User: How does this 94-residue minibinder sit on its target, a globin from Pseudoalteromonas?

Target: MESSLFIKYGGFSRIYKVIEKFYDNILKSETLNAHFKHTNMERLIHHQTSFISSLMGGPDYISDEQLAQAHKNLGINLKDWQEMINILSLTFSEQGISEDDAKQVIAKLETKRDFIVCH

Starting design: MSIKEELVKIVKEKVEKLYEKTGDEKLKEILDANLSVAELDVYVGEFMFLNFSKKAFDKAYDKGFEAFEENPELTYEEKILAGLAAAIETILEQ

Predicted structure:
Amino acid sequence: MESSLFIKYGGFSRIYKVIEKFYDNILKSETLNAHFKHTNMERLIHHQTSFISSLMGGPDYISDEQLAQAHKNLGINLKDWQEMINILSLTFSEQGISEDDAKQVIAKLETKRDFIVCH
Amino acid sequence: MSIKEELVKIVKEKVEKLYEKTGDEKLKEILDANLSVAELDVYVGEFMFLNFSKKAFDKAYDKGFEAFEENPELTYEEKILAGLAAAIETILEQ
């Protein structure tokens, strides 16, 4: 049985804390904060914890088709995407995730870009 | 019985107590499924997040991560299980 990044970093409890901090940083972003003006942040943080956990080798959460459907009308552009990636990378560093492990998770997240970014 | 199997049994006993306390059928579904350690961790974590206050959840997960870190001789899966058991116990004390 091989160890996943999900298990290595302490599972749901640790990843939840990382994602909570990530969204604290997102809400300070002049580029990104408007996307979340009317969002239930606690529910969003839960969903994103499950999603990032799956990218880290935790349980499957959402298909690519479901991901695309959820983001279809949100108007997320490439500038938004790059700012989100930058904030996530910084957050991983602040939360003690090694640079190599963070790059691995971000690389997996980059494979999902076309399902999330508008046009 | 292996250490992993003992820890799974302990976690499931605590989930049973949580079911007794809340009456929520999602916990029965968790108990009846043949879940991996990762699935058990996520699904019980999701339940606690959705059904208890943020303060209670945060305290539970602080204690869970403390237990994960305090057991360096265990495998990573066993450390997850020890952490999950501690988190559930903390919720039960609420």

Expert: It binds through helices 3, 4 and 5 in the model. All structures and effects of edits described here are computed predictions, not measurements. Helix 3 lies across the target's F6, F12, H46 and P59. Helix 4 follows the target from G10 to E20, mixing aromatic packing with salt bridges, and helix 5 rests around the target's I7.

User: What does E46R do in helix 3?

Expert: Computed binding stays about level. The glutamate lies against the target's F12 and H46 and hydrogen-bonds to its S50, while arginine keeps only the H46 contact. That hydrogen bond therefore seems dispensable, but with no gain, E46 stays.

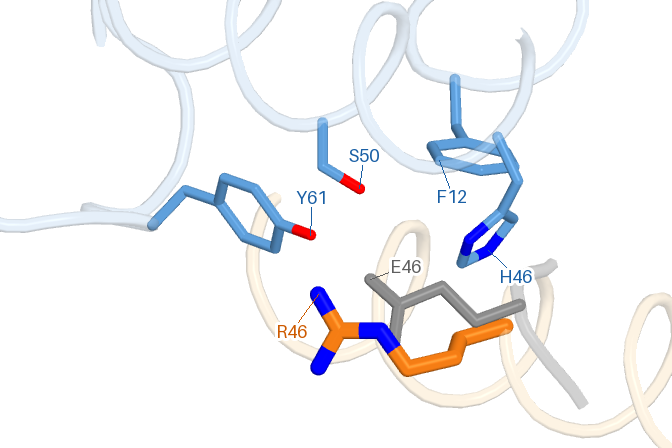
E46R beside the target's F12, H46 and S50, with the old side chain gray, the new one orange and target residues blue. These views use one predicted model apiece and draw its polar contacts as dashes; the text counts only contacts that most of the models share.

User: And D62N, in helix 4?

Expert: It performs much like the start in silico and is not kept. Aspartate forms a salt bridge with the target's K17, which the neutral asparagine only grazes, suggesting that this charge pair adds little.

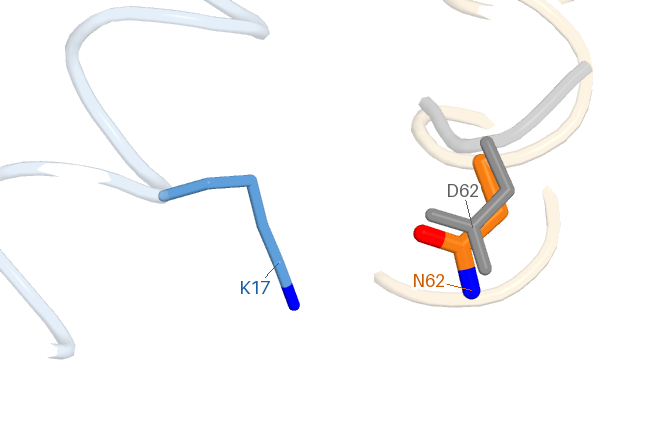
D62N near the target's K17.

User: How does E77N fare in helix 5?

Expert: It is predicted to bind worse, so E77 stays. Both side chains only brush the target's M1 and I7, and the contacts don't explain the drop.

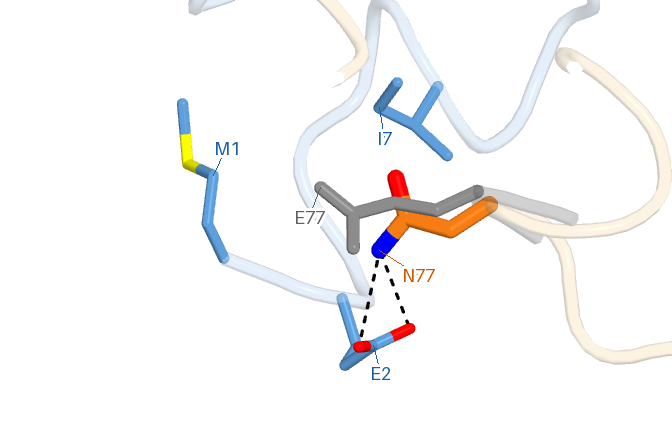
E77N with the target's M1, E2 and I7.

User: What about E39Q in helix 3?

Expert: Predicted binding hardly moves, and the edit is left out. Acid and amide both rest on the target's P59, so the charge appears unimportant. The binder's F49 also loses contact with the target's Y16, at no evident cost.

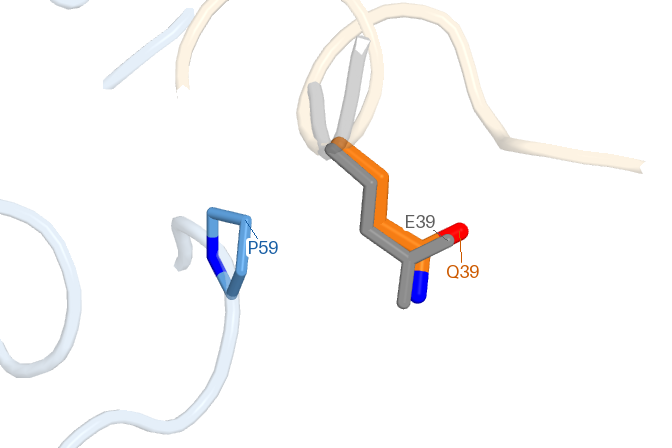
E39Q next to the target's P59.

User: What happens with D41F in the same helix?

Expert: This variant underperforms in silico. D41 hydrogen-bonds to the backbone of the target's F12, which phenylalanine cannot do. Losing that bond or adding bulk could be responsible, though the variant has no reliable placement to inspect. D41 stays.

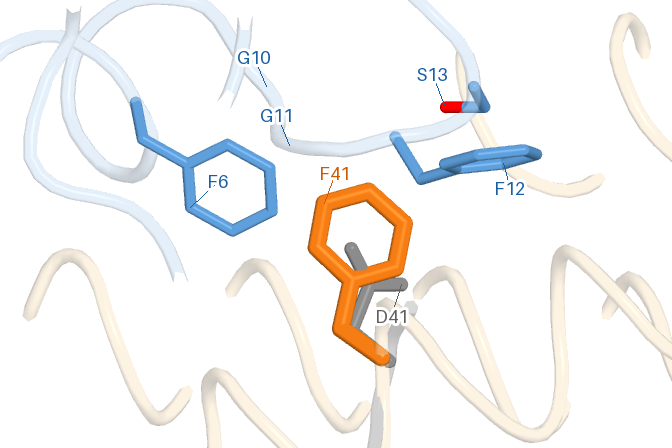
D41F laid onto the earlier design's pose, with the target's F6 and G10 through S13.

User: What does F65E do in helix 4?

Expert: It leaves computed binding about where it was and is not adopted. The ring lies against the target's R14, whereas glutamate forms salt bridges with both R14 and K17. Charge pairing may roughly repay the lost packing.

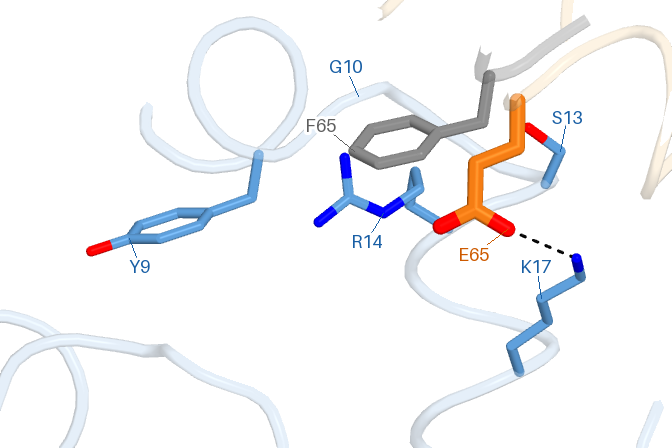
F65E near the target's S13, R14 and K17.

User: And A38E, in helix 3?

Expert: The variant is predicted to bind about as well as the start. Alanine touches the target's F6 and P59. Glutamate keeps both, reaches the target's I7 and G58, and hydrogen-bonds to its S4. The cost of drawing a charge out of water may cancel these additions, and A38 remains.

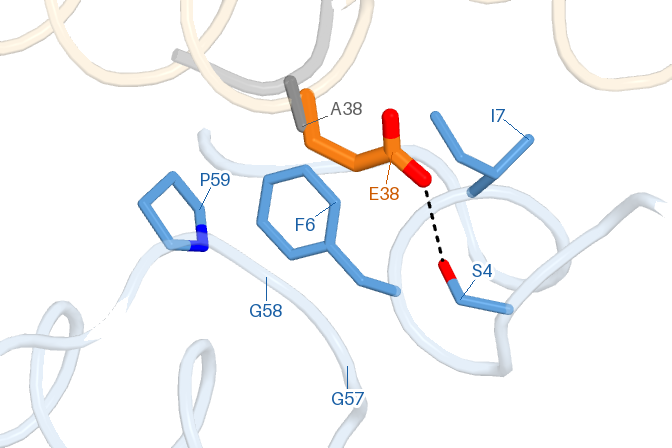
A38E among the target's S4, F6, I7, G58 and P59.

User: How does I80T do in helix 5?

Expert: Computed binding goes down, so it is set aside. Isoleucine fits against the target's I7 and G10. Threonine still meets I7 and hydrogen-bonds to its backbone, but loses G10. Nonpolar coverage seems more valuable here than the added bond.

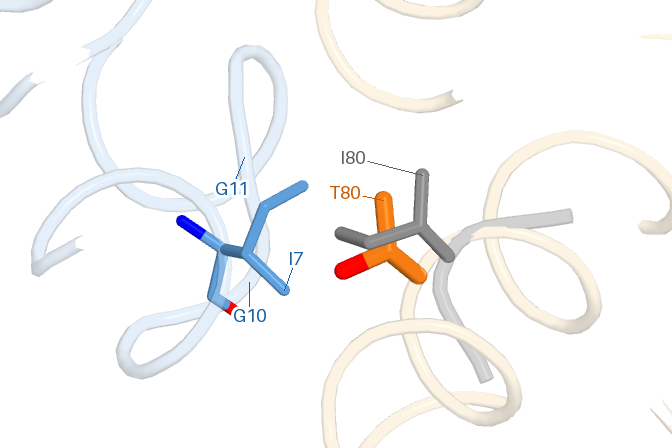
I80T beside the target's I7, G10 and G11.

User: What about I80W?

Expert: It is predicted to impair binding severely, and the variant cannot be placed with confidence. The large ring probably doesn't fit where isoleucine meets the target's I7 and G10. Together with I80T, this suggests a need for a medium-sized hydrophobic side chain. The start remains the best design so far.

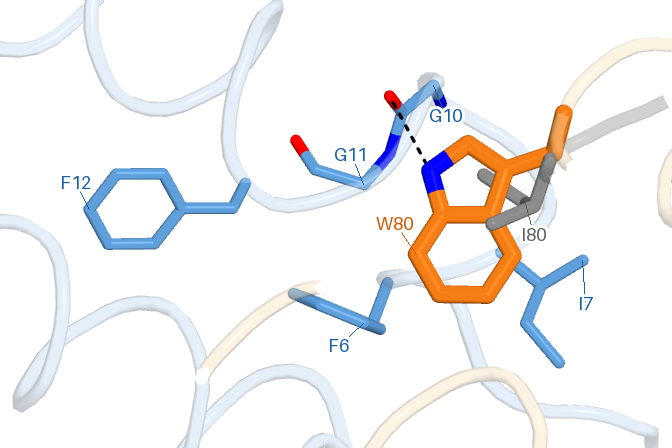
I80W with the target's F6, I7, G10, G11 and F12.

User: What does Y61A do in the binder's helix 4?

Expert: It outperforms the start in silico and becomes the best design so far. Tyrosine lies against the target's F12 and S13, while alanine touches its K17. The binder's F57 gains contact with the target's S13, and the binder's E46 loses its packing against H46. Removing the bulky ring may let the helix settle more comfortably.

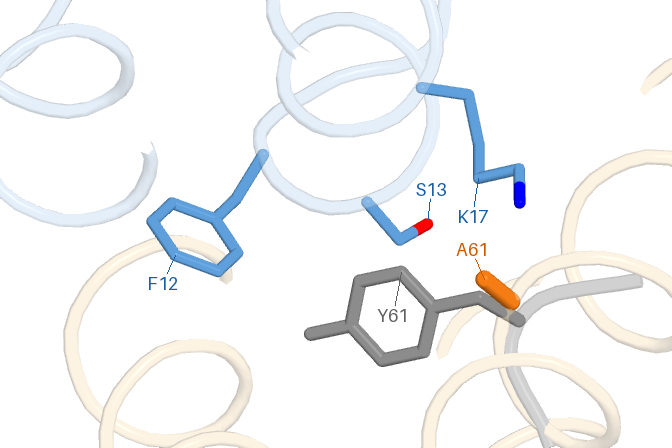
Y61A near the target's F12, S13 and K17.

User: And F65I on top of that?

Expert: Computed binding goes up, making Y61A+F65I the best design so far. Isoleucine keeps the contact with the target's R14 and adds S13. The binder's A61 replaces F57 against S13, and its D58 now touches and hydrogen-bonds to the target's Y16. A compact hydrophobic residue may seat this helix better than a ring does. Glutamate brought no gain here, although that variant still had the binder's Y61.

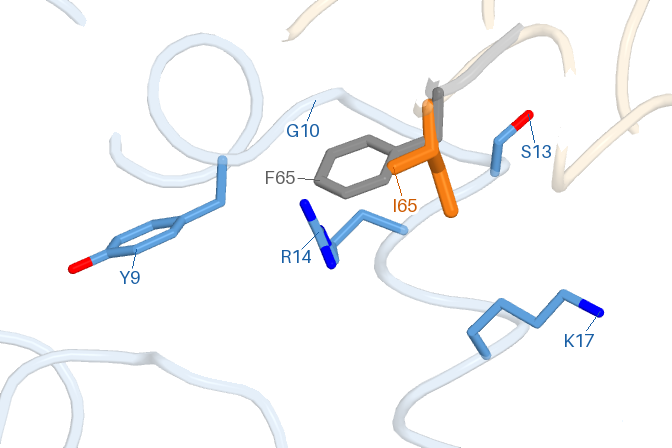
F65I beside the target's S13, R14 and K17.

User: How does D58I fare, also in helix 4?

Expert: It is predicted to bind far worse than Y61A+F65I and is dropped. Although close to the target's like-charged E20, the aspartate hydrogen-bonds to its Y16 and forms a salt bridge with its K17. Isoleucine can do neither, which plausibly explains the loss, but the variant's binding geometry is uncertain.

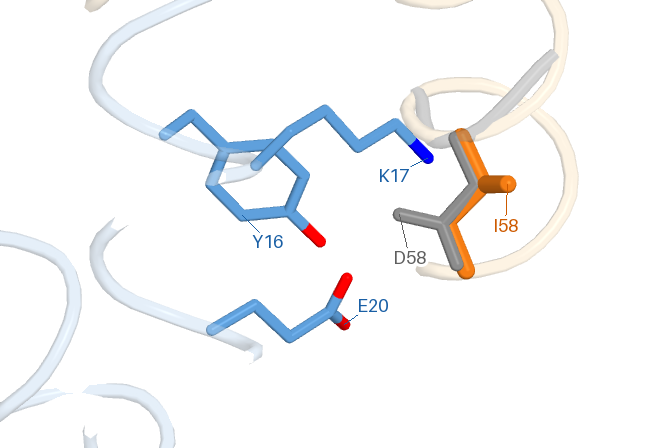
D58I laid onto the earlier design's pose, with the target's Y16, K17 and E20.

User: What about Y76L in helix 5?

Expert: There is little change in predicted binding, so Y76 stays. Tyrosine meets the target's I7 and K8, and leucine only K8. The ring's extra reach appears to matter little.

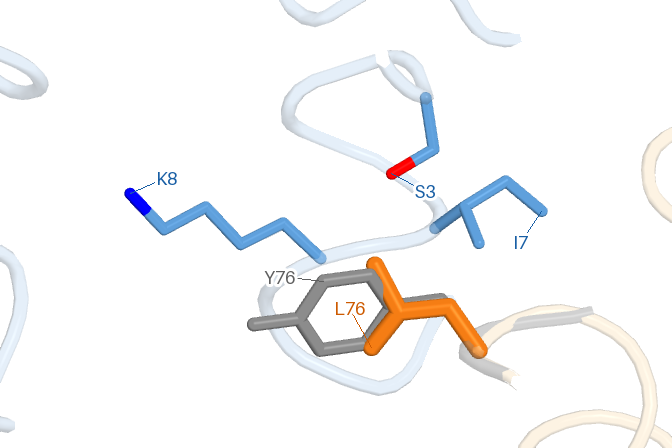
Y76L with the target's S3, I7 and K8.

User: What does D62E do in helix 4?

Expert: In silico it roughly ties with the best design so far and is not kept. The longer acid gives up the salt bridge to the target's K17 and finds no stable partner. As with D62N, that bridge looks optional.

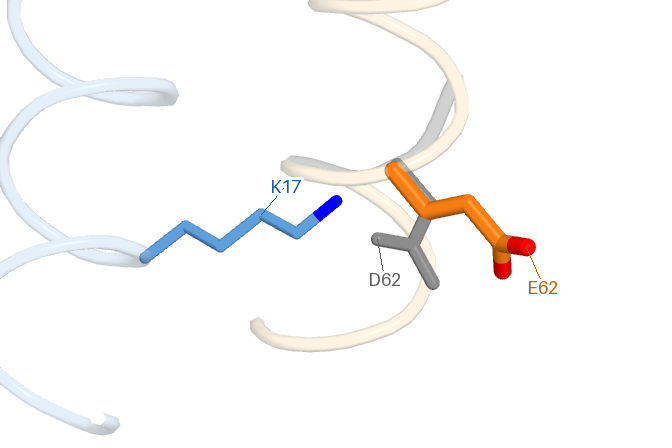
D62E beside the target's K17.

User: And E69Y, further along that helix?

Expert: Computed binding holds about steady. A salt bridge with the target's R14 becomes a hydrogen bond to the same residue, apparently an even trade. E69 stays.

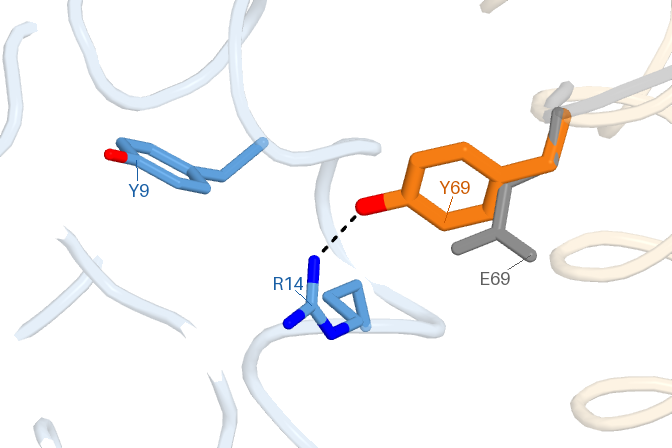
E69Y near the target's Y9 and R14.

User: How does V42F do in helix 3?

Expert: It is predicted to improve binding and is carried forward. Valine touches the target's F6, F12 and P59. Phenylalanine keeps these and extends to its S50 and S53, probably filling space that valine leaves open. The binder's E46 shifts its hydrogen bond from the target's S50 to H46. The binder's A38 and F49 gain contact with the target's I7 and F12 respectively, while its E39 leaves P59.

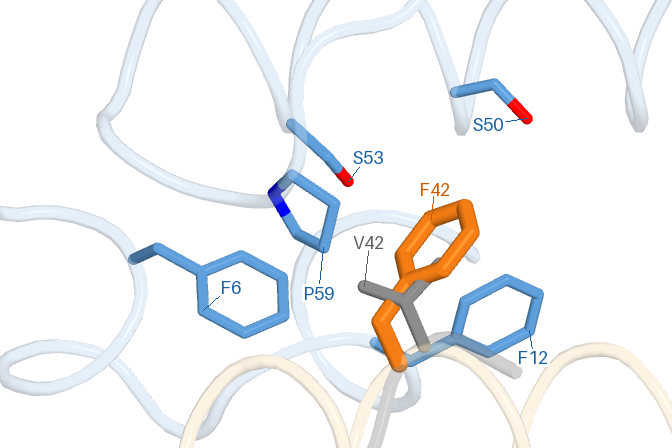
V42F among the target's F6, F12, S50, S53 and P59.

User: Which design ranks highest overall?

Expert: Y61A+F65I+V42F, which is predicted to bind far better than the start and has a confidently modelled interface.

Its sequence: MSIKEELVKIVKEKVEKLYEKTGDEKLKEILDANLSVAELDFYVGEFMFLNFSKKAFDKAADKGIEAFEENPELTYEEKILAGLAAAIETILEQ

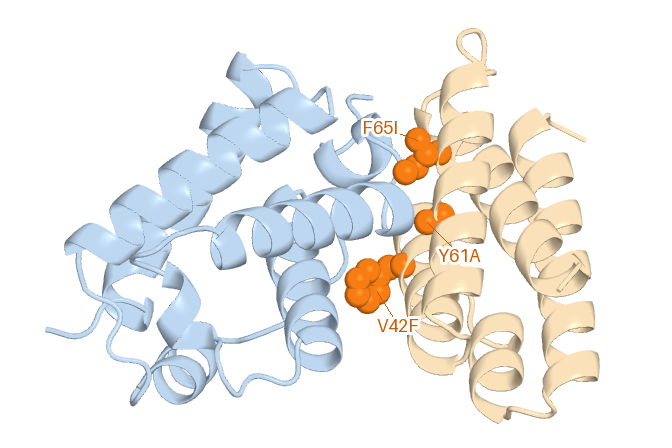
The whole final complex, with the target pale blue, the binder pale orange and the side chains changed by Y61A+F65I+V42F as orange spheres.

User: What does this target want from a binder?

Expert: The predictions favor hydrophobic side chains sized to each site. That means an aromatic ring at binder position 42 against the target's F6, F12 and P59, a small residue at 61 by its S13, and isoleucine at 65 by its S13 and R14 and at 80 by its I7 and G10. The binder's F49 and F57 also cover the target's F12 and Y16, though no variant tests them.

They also favor keeping aspartate at 41 for the target's F12 backbone and at 58 for its Y16 and K17. Binder positions 38, 39, 46, 62, 69 and 76 tolerate the edits tried, so an extra contact alone promises no gain. The changes to avoid are hydrophobic replacements for those two aspartates, a bulky ring at 61, a very large or small polar residue at 80 and, for unclear reasons, asparagine at 77.